The target is guanylate kinase.

Target sequence: MAHIFVLIGASGVGKTTIAKQVVLNSEYLVMPVGVTTRRPRVDEKQYIDYRFISQSQFKGWKHTGLFIETTKVRDEYYGYLKEDINNPMEHGYDILLILTHQGLAPLKKLYEDQVTSIFIAPPSEAELIQRRIKRREDIPFNLDPDLFGKNHSYSFTIVNNHLPTACRQVGLIREFVKRGKKANYD

Starting minibinder sequence: MTDEEYERYIRRAESLGDEELLEYIDRVAEMLDRAIRAGASDEDLERYWEVVQRLNQRYLRRRSRRRRRR

In silico complex, binder last:
Amino acid sequence: MAHIFVLIGASGVGKTTIAKQVVLNSEYLVMPVGVTTRRPRVDEKQYIDYRFISQSQFKGWKHTGLFIETTKVRDEYYGYLKEDINNPMEHGYDILLILTHQGLAPLKKLYEDQVTSIFIAPPSEAELIQRRIKRREDIPFNLDPDLFGKNHSYSFTIVNNHLPTACRQVGLIREFVKRGKKANYD
Amino acid sequence: MTDEEYERYIRRAESLGDEELLEYIDRVAEMLDRAIRAGASDEDLERYWEVVQRLNQRYLRRRSRRRRRR
């Protein structure tokens, strides 16, 4: 049965890098291209990093029910199209997504037990700040109070101290879940 | 893995500092990956995986308590 794995965590913790590497090293696992209303960064490409659309288009697509979930981050919208998830799953692929916590509930409503959430934590607050500075992100230093994932329940947790190890752990979670094992570790 | 070995992994983590615990998590995750490649039984893999998850959770709980005090 096809399965959906969801990476959740603070900006700069390494979710995108982990997801790309895990997909690259895995068979029958895809990361759909998300849809966003923010402008592309200088190094981002249409239909590769995101499907970049206007806010007017996004609202129209949302009104007609084309998204599985949508989230607002600051003043921009993010979402995944139903067809971009359902089509690969119908062809035997597992899905790897990046969501905020708010996006998890709508996804679970549609897919129920096919959804596995993985919280990615930084090794420390100081390390996260340094990673954000290197990425030139505009980060408010009123830091996320749930940096280490305490306020919500997730299926699995990983500390991203070392990228290859974090990627290995995501792959191992997929192996575990695909063997029909349930995990709800508090 | 035996129950005695499992408890040994968990007990050892109690004596490690933060950096040492992170390195320990990496080593146990590598052992699990090697066991999968070697065709280990589902029962053995489940035990190794349980260790990895509990070590991650222990580290994050430790960090959360320290952050709260600030």

Every structure described here, and every gain, loss or lack of change, comes from computation rather than measurement.

The first mutant carries L22N, and the modelled interaction gets weaker. In the starting design, Leu22 of the binder's second helix rests against target Val159 and Asn161. With asparagine there, the complex can no longer be modelled reliably. A small polar amide is probably a poor replacement for leucine beside a nonpolar valine. The starting design remains the template, the best design so far on which each new mutant is built.

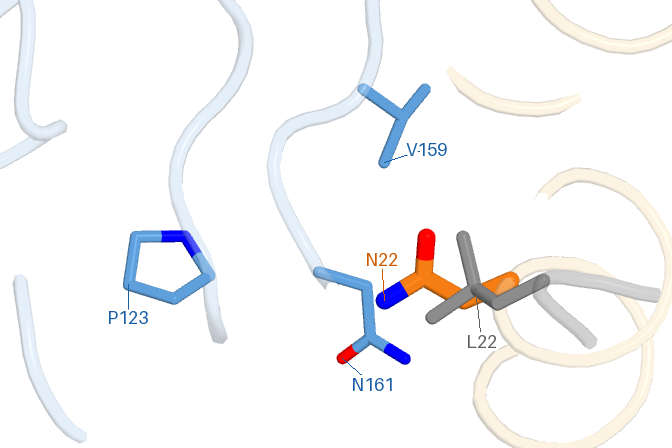
L22N near target Pro123, Val159 and Asn161, with the old side chain in gray, the new one in orange and target residues in blue. The close-ups each come from a single predicted structure, whose polar contacts are dashed; the discussion ignores those that don't recur across predictions.

The double substitution E50D/R63M, in the third helix, is predicted to be beneficial. Binder Glu50 only grazes target Tyr185, and the shorter aspartate finds no lasting partner. At position 63, methionine lies against target Phe148, as arginine does. Elsewhere, binder Ile36 loses contact with target Glu175. An uncharged, flexible side chain may suit the phenylalanine ring better, but neither substitution is tested alone, so the gain belongs to the pair. This mutant becomes the template.

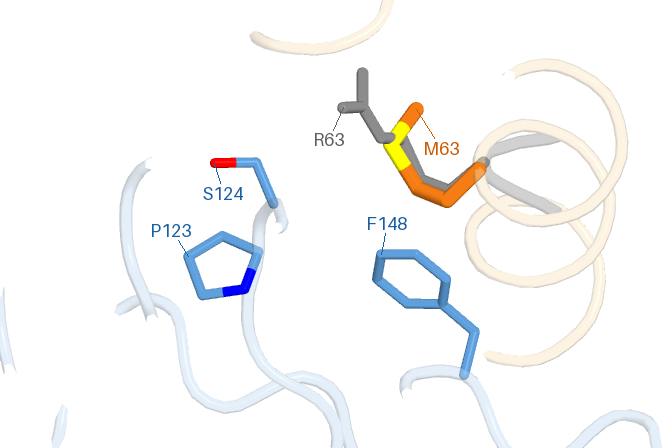
R63M with target Pro123, Ser124 and Phe148.

With N56Q, the modelled interaction gets stronger. Asn56, in the binder's third helix, touches target Thr157 and Ile158 and hydrogen-bonds to Gln169 and the backbone of Val159. Glutamine keeps these bonds, adds one to the backbone of Thr157, and lies along Ile158 and Val159. Its extra methylene apparently lets the amide engage more of the polar backbone of this target strand. Although binder Arg67 loses some packing against target Pro145, the substitution is carried forward.

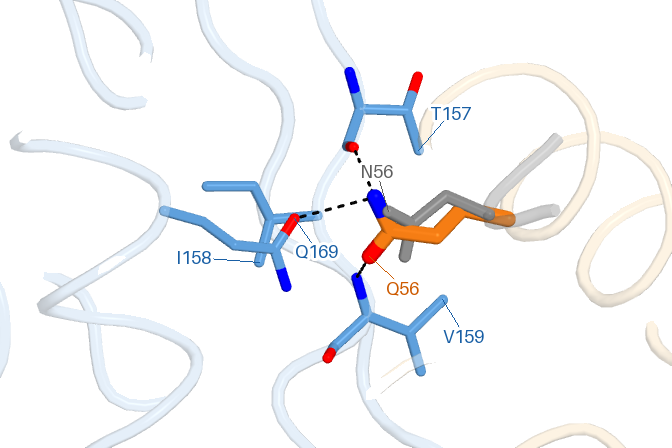
N56Q with target Thr157, Ile158, Val159 and Gln169.

Reversing a third-helix charge with E46K is predicted to be deleterious. In the template, Glu46 touches target Phe176 and forms a salt bridge with target Lys181. Lysine preserves the contact with the ring but cannot pair with another lysine. The lost bridge is the likely cost, and a new contact between binder Leu45 and target Arg179 does not appear to repay it. Glu46 stays.

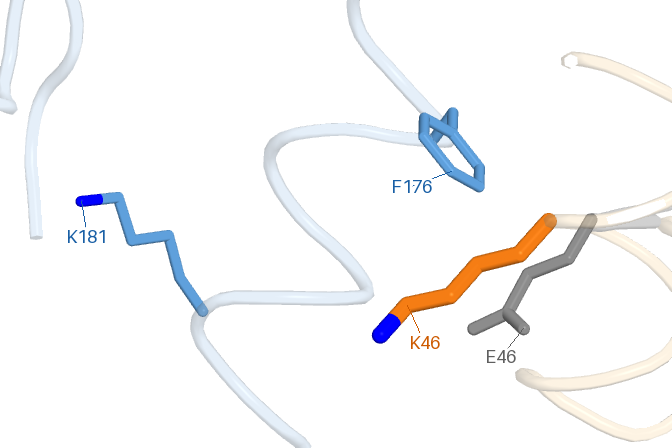
E46K beside target Phe176 and Lys181.

The D42E mutant also has a weaker modelled interaction. Asp42, early in the binder's third helix, forms salt bridges with both Arg179 and Lys181 of the target and nestles against the lysine. Glutamate retains only the bridge to Lys181. Since the charge is unchanged, the result suggests that the shorter side chain holds its carboxylate where both partners can reach it. The template keeps aspartate.

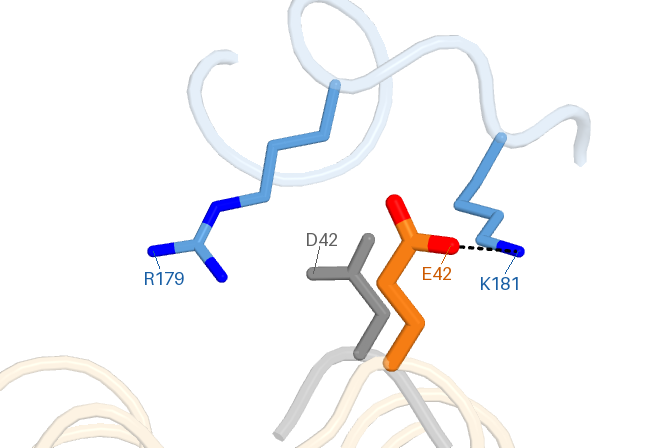
D42E with target Arg179 and Lys181.

S64R is predicted to be neutral. Ser64, toward the end of the binder's third helix, touches Lys150 in a target loop. Arginine maintains that contact, reaches target Phe148 and hydrogen-bonds to its backbone. These additions may be offset by bringing a positive charge near the lysine, or by the cost of immobilizing a long side chain. The substitution is not adopted.

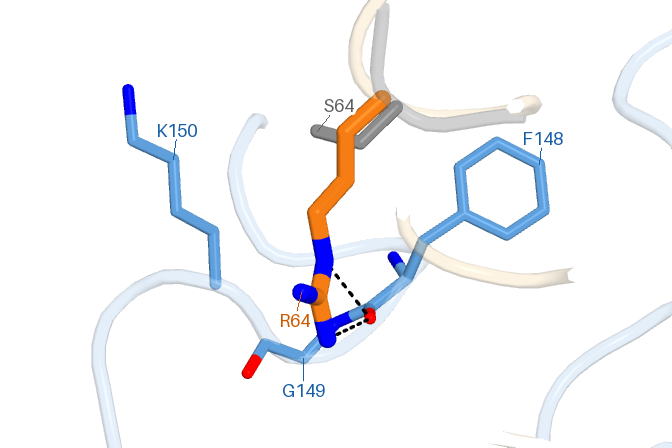
S64R alongside target Phe148, Gly149 and Lys150.

The modelled interaction becomes much weaker with L22P. Whereas binder Leu22 contacts both Val159 and Asn161 of the target, proline reaches only Asn161. Binder Leu60 also loses touch with target Ala121, although binder Glu30 gains a hydrogen bond to target Thr165. Proline lacks a backbone amide hydrogen and may distort the second helix. Like asparagine, it also fails to reproduce leucine's nonpolar reach toward Val159, which could explain why both fare poorly. Leu22 is retained.

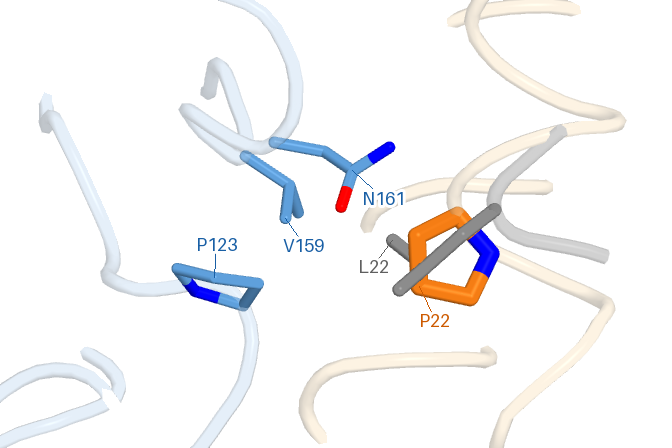
L22P near target Pro123, Val159 and Asn161.

Introducing tryptophan through D50W is predicted to be deleterious. Binder Asp50 has no persistent target contact in this template, and the indole ring merely brushes Lys182, Asn184 and Tyr185 near the target's C terminus. The contacts show no clear cause for the decline, though a large hydrophobic group with no pocket to enter would be expected to offer little. The template is unchanged.

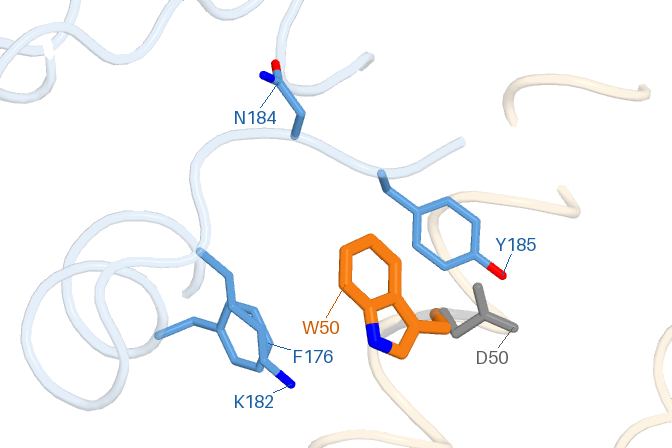
D50W with target Phe176, Lys182, Asn184 and Tyr185.

L60Y greatly weakens the modelled interaction. Leu60, in the binder's third helix, sits among target Ala121, Phe148, Thr157 and Val159, a largely nonpolar cluster. The tyrosine mutant yields no trustworthy model of the complex, so its contacts cannot be compared. A plausible reading is that the site fits leucine closely and cannot accommodate a longer, rigid ring tipped with a hydroxyl. Leucine stays.

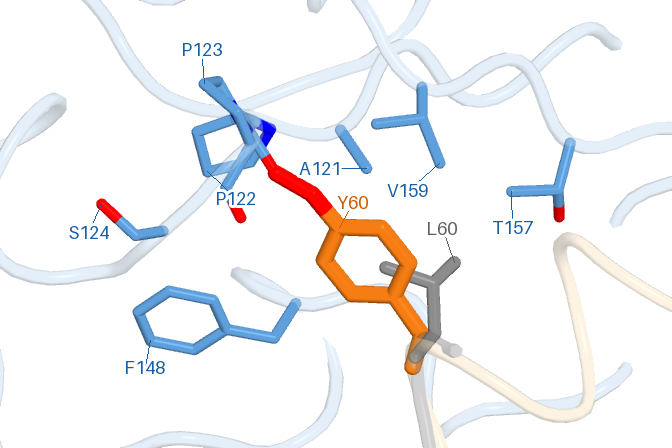
L60Y among target Ala121, Pro122, Pro123, Ser124, Phe148, Thr157 and Val159.

The next mutant, I36F, is predicted to be beneficial. In the template, Ile36 of the second helix contacts only target Leu172. Phenylalanine keeps that contact and extends along the same target helix to Glu175 and Arg179. Binder Glu30 also comes to touch and hydrogen-bond to target Thr165. The ring probably helps by covering more of the helix surface, including the aliphatic stems of the charged residues. This mutant is the new template.

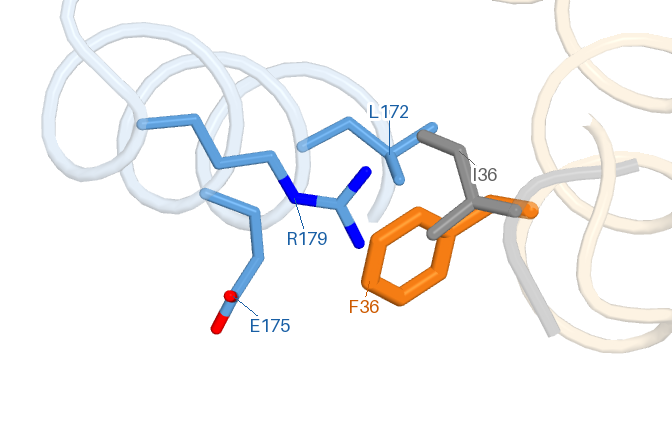
I36F with target Leu172, Glu175 and Arg179.

Combining L32F/E46K makes the modelled interaction much weaker. The immediate partners are unchanged: binder position 32 still meets target Leu172, and position 46 still meets target Phe176. Farther away, binder Glu30 loses its contacts with target Thr165 and its salt bridge to target Arg168. New hydrogen bonds link the binder's Ala40 backbone to target Arg179 and binder Gln57 to target Lys150, while binder Arg61 moves close to that like-charged lysine. Such scattered changes suggest that the binder has shifted, but this mutant alone cannot show which substitution is responsible. Neither is kept.

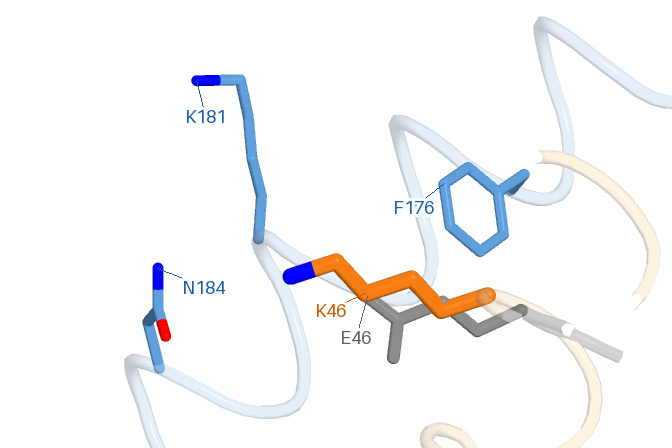
E46K in the double mutant, with target Phe176, Lys181 and Asn184.

On the template containing Phe36, S64R again leaves the modelled interaction about the same. Where the binder's serine touches only target Lys150, arginine also contacts Phe148 and hydrogen-bonds to the backbones of Phe148 and Gly149. Extra hydrogen bonds at an exposed loop may do little more than replace bonds to water. Ser64 remains.

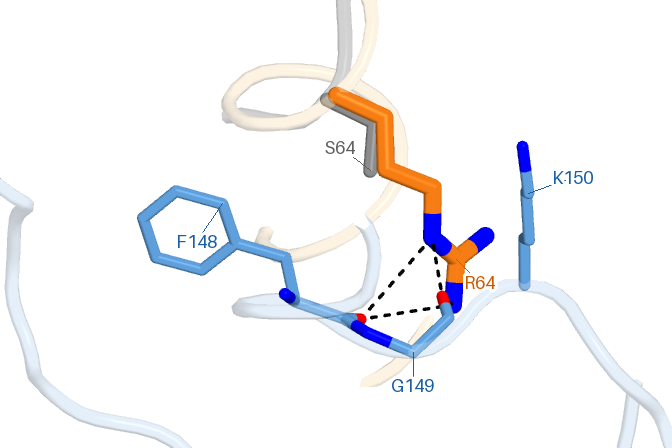
S64R with target Phe148, Gly149 and Lys150.

E46K alone is predicted to be neutral on this template. Glutamate and lysine both rest against target Phe176, and binder Glu46 here shows no salt bridge to target Lys181. That may explain the contrast with the earlier E46K mutant, which had a bridge to lose. It also suggests that the large decline with L32F/E46K stems from the bulkier Phe32, either by itself or in combination with Lys46. The template keeps Glu46.

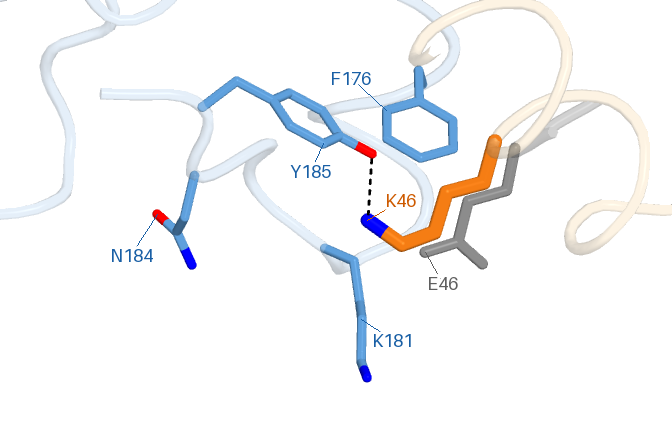
E46K with target Phe176, Lys181, Asn184 and Tyr185.

Q57K produces no appreciable change in the modelled interaction. Gln57, in the binder's third helix, hydrogen-bonds to target Thr157. Lysine instead reaches the target's C terminus, touching Tyr185 and Asp186 and bonding to the Tyr185 backbone. Binder Asp42 also regains a salt bridge with target Lys181. One set of polar contacts seems to be traded for another of similar value, and the substitution is set aside.

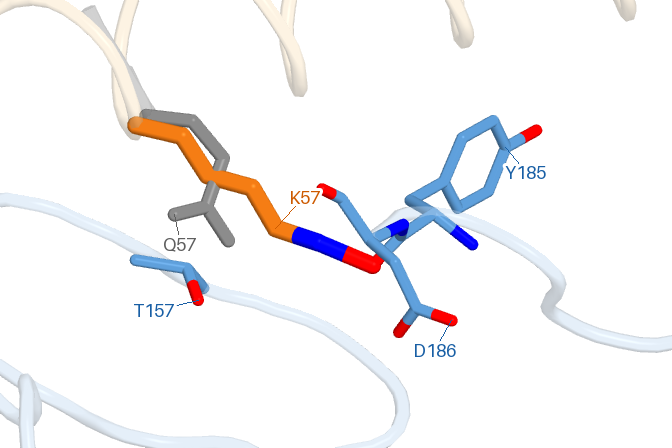
Q57K with target Thr157, Tyr185 and Asp186.

Shortening a side chain near the binder's C terminus with R67S is predicted to be neutral. Arg67 forms a salt bridge with target Glu125, hydrogen-bonds to the backbones of Asp144 and Pro145, and lies against Leu147 and Phe148. Serine offers only a hydrogen bond to Glu125. The contacts do not explain why so much can be lost without a penalty, although mobile chain ends may contribute less than a static model implies. Arg67 is left in place.

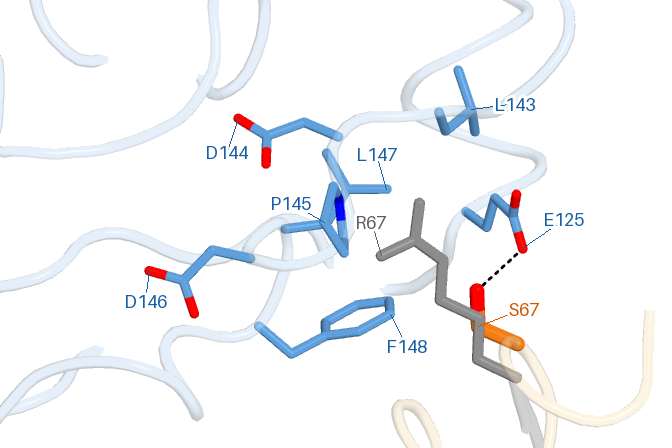
R67S with target Glu125 and the loop from Leu143 to Phe148.

The modelled interaction is essentially unchanged by V52L. Val52, in the binder's third helix, scarcely reaches target Gln169, whereas leucine makes firm contact with it. Elsewhere, binder Arg70 gains a salt bridge to target Glu125, but binder Glu30 loses packing against target Thr165 and binder Gln57 loses its hydrogen bond to target Thr157. The gains and losses may cancel, and valine is retained.

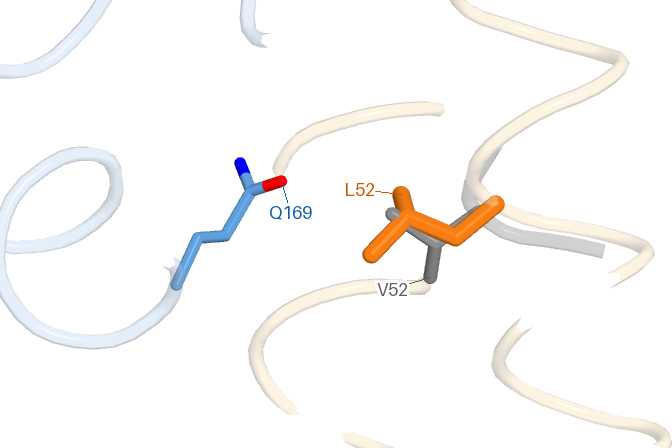
V52L next to target Gln169.

W49M makes the modelled interaction stronger. Trp49, in the binder's third helix, contacts target Phe156, Gln169, Ile173 and Phe176. Methionine gives up Gln169, keeps the others, and adds Leu172 and Tyr185. Its partners are thus all aliphatic or aromatic, and its flexible chain probably conforms to this hydrophobic patch better than the rigid indole does. The mutant becomes the template.

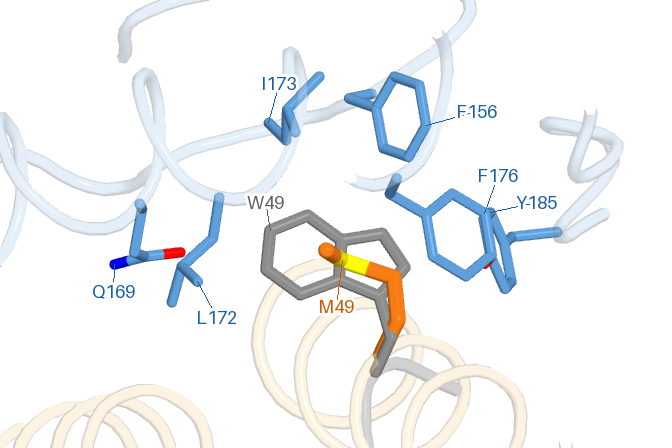
W49M among target Phe156, Gln169, Leu172, Ile173, Phe176 and Tyr185.

In the Met49 background, Q57K is again predicted to be neutral. Binder Gln57 hydrogen-bonds to target Thr157, while lysine now simply lies against that residue. With lysine tolerated in two different arrangements, the glutamine's hydrogen bond appears to matter little. The template keeps Gln57.

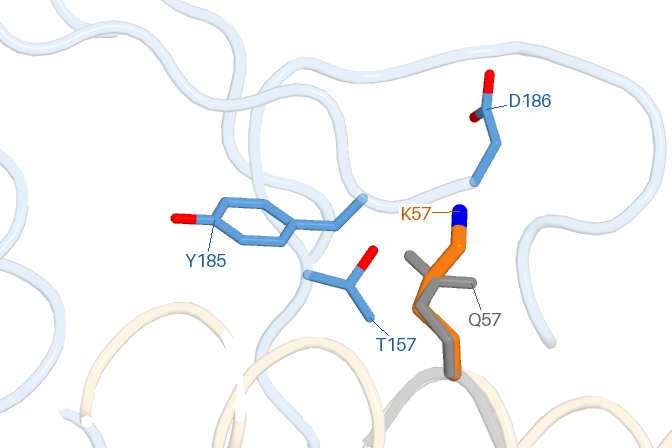
Q57K near target Thr157, Tyr185 and Asp186.

The best design overall carries I36F/W49M/E50D/N56Q/R63M. Its modelled interaction is much stronger than that of the starting design, and its interface is predicted with confidence.

Final sequence: MTDEEYERYIRRAESLGDEELLEYIDRVAEMLDRAFRAGASDEDLERYMDVVQRLQQRYLRRMSRRRRRR

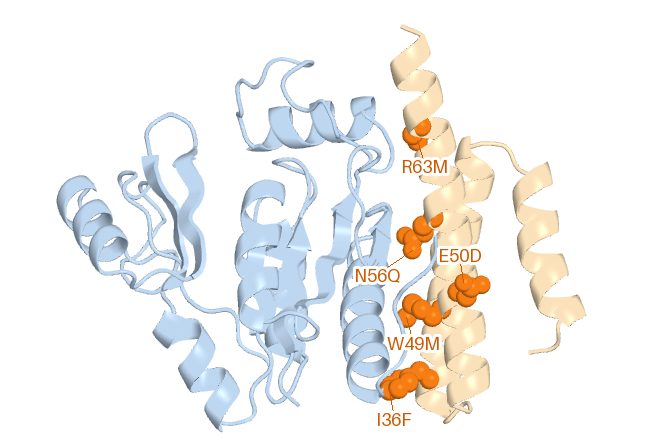
The final complex, with the target in pale blue, the binder in pale orange and side chains that differ from the start as orange spheres.

The predictions favor a binder whose nonpolar side chains match the shape of each part of this target. Binder Leu22 covers target Pro123, Val159 and Asn161, and Leu60 fits among Ala121, Phe148, Thr157 and Val159. Position 49 favors flexible methionine in the patch around target Phe156, Leu172, Ile173 and Phe176, while position 36 has room for an aromatic ring across Leu172, Glu175 and Arg179. Methionine at 63 is compatible with target Phe148, though its predicted benefit is seen only together with Asp50.

Among polar residues, the predictions favor those of the proper length: glutamine at binder position 56 to reach the backbone of target Thr157 and Val159, and aspartate at 42 to pair with target Arg179 and Lys181. Glutamate is the safer choice at 46, where it can bridge to Lys181. Binder positions 52, 57, 64 and 67 tolerate the replacements tried, and added contacts there bring no predicted gain. The predictions argue against asparagine or proline at 22, glutamate at 42, tryptophan at 50, tyrosine at 60 and, less certainly, phenylalanine at 32.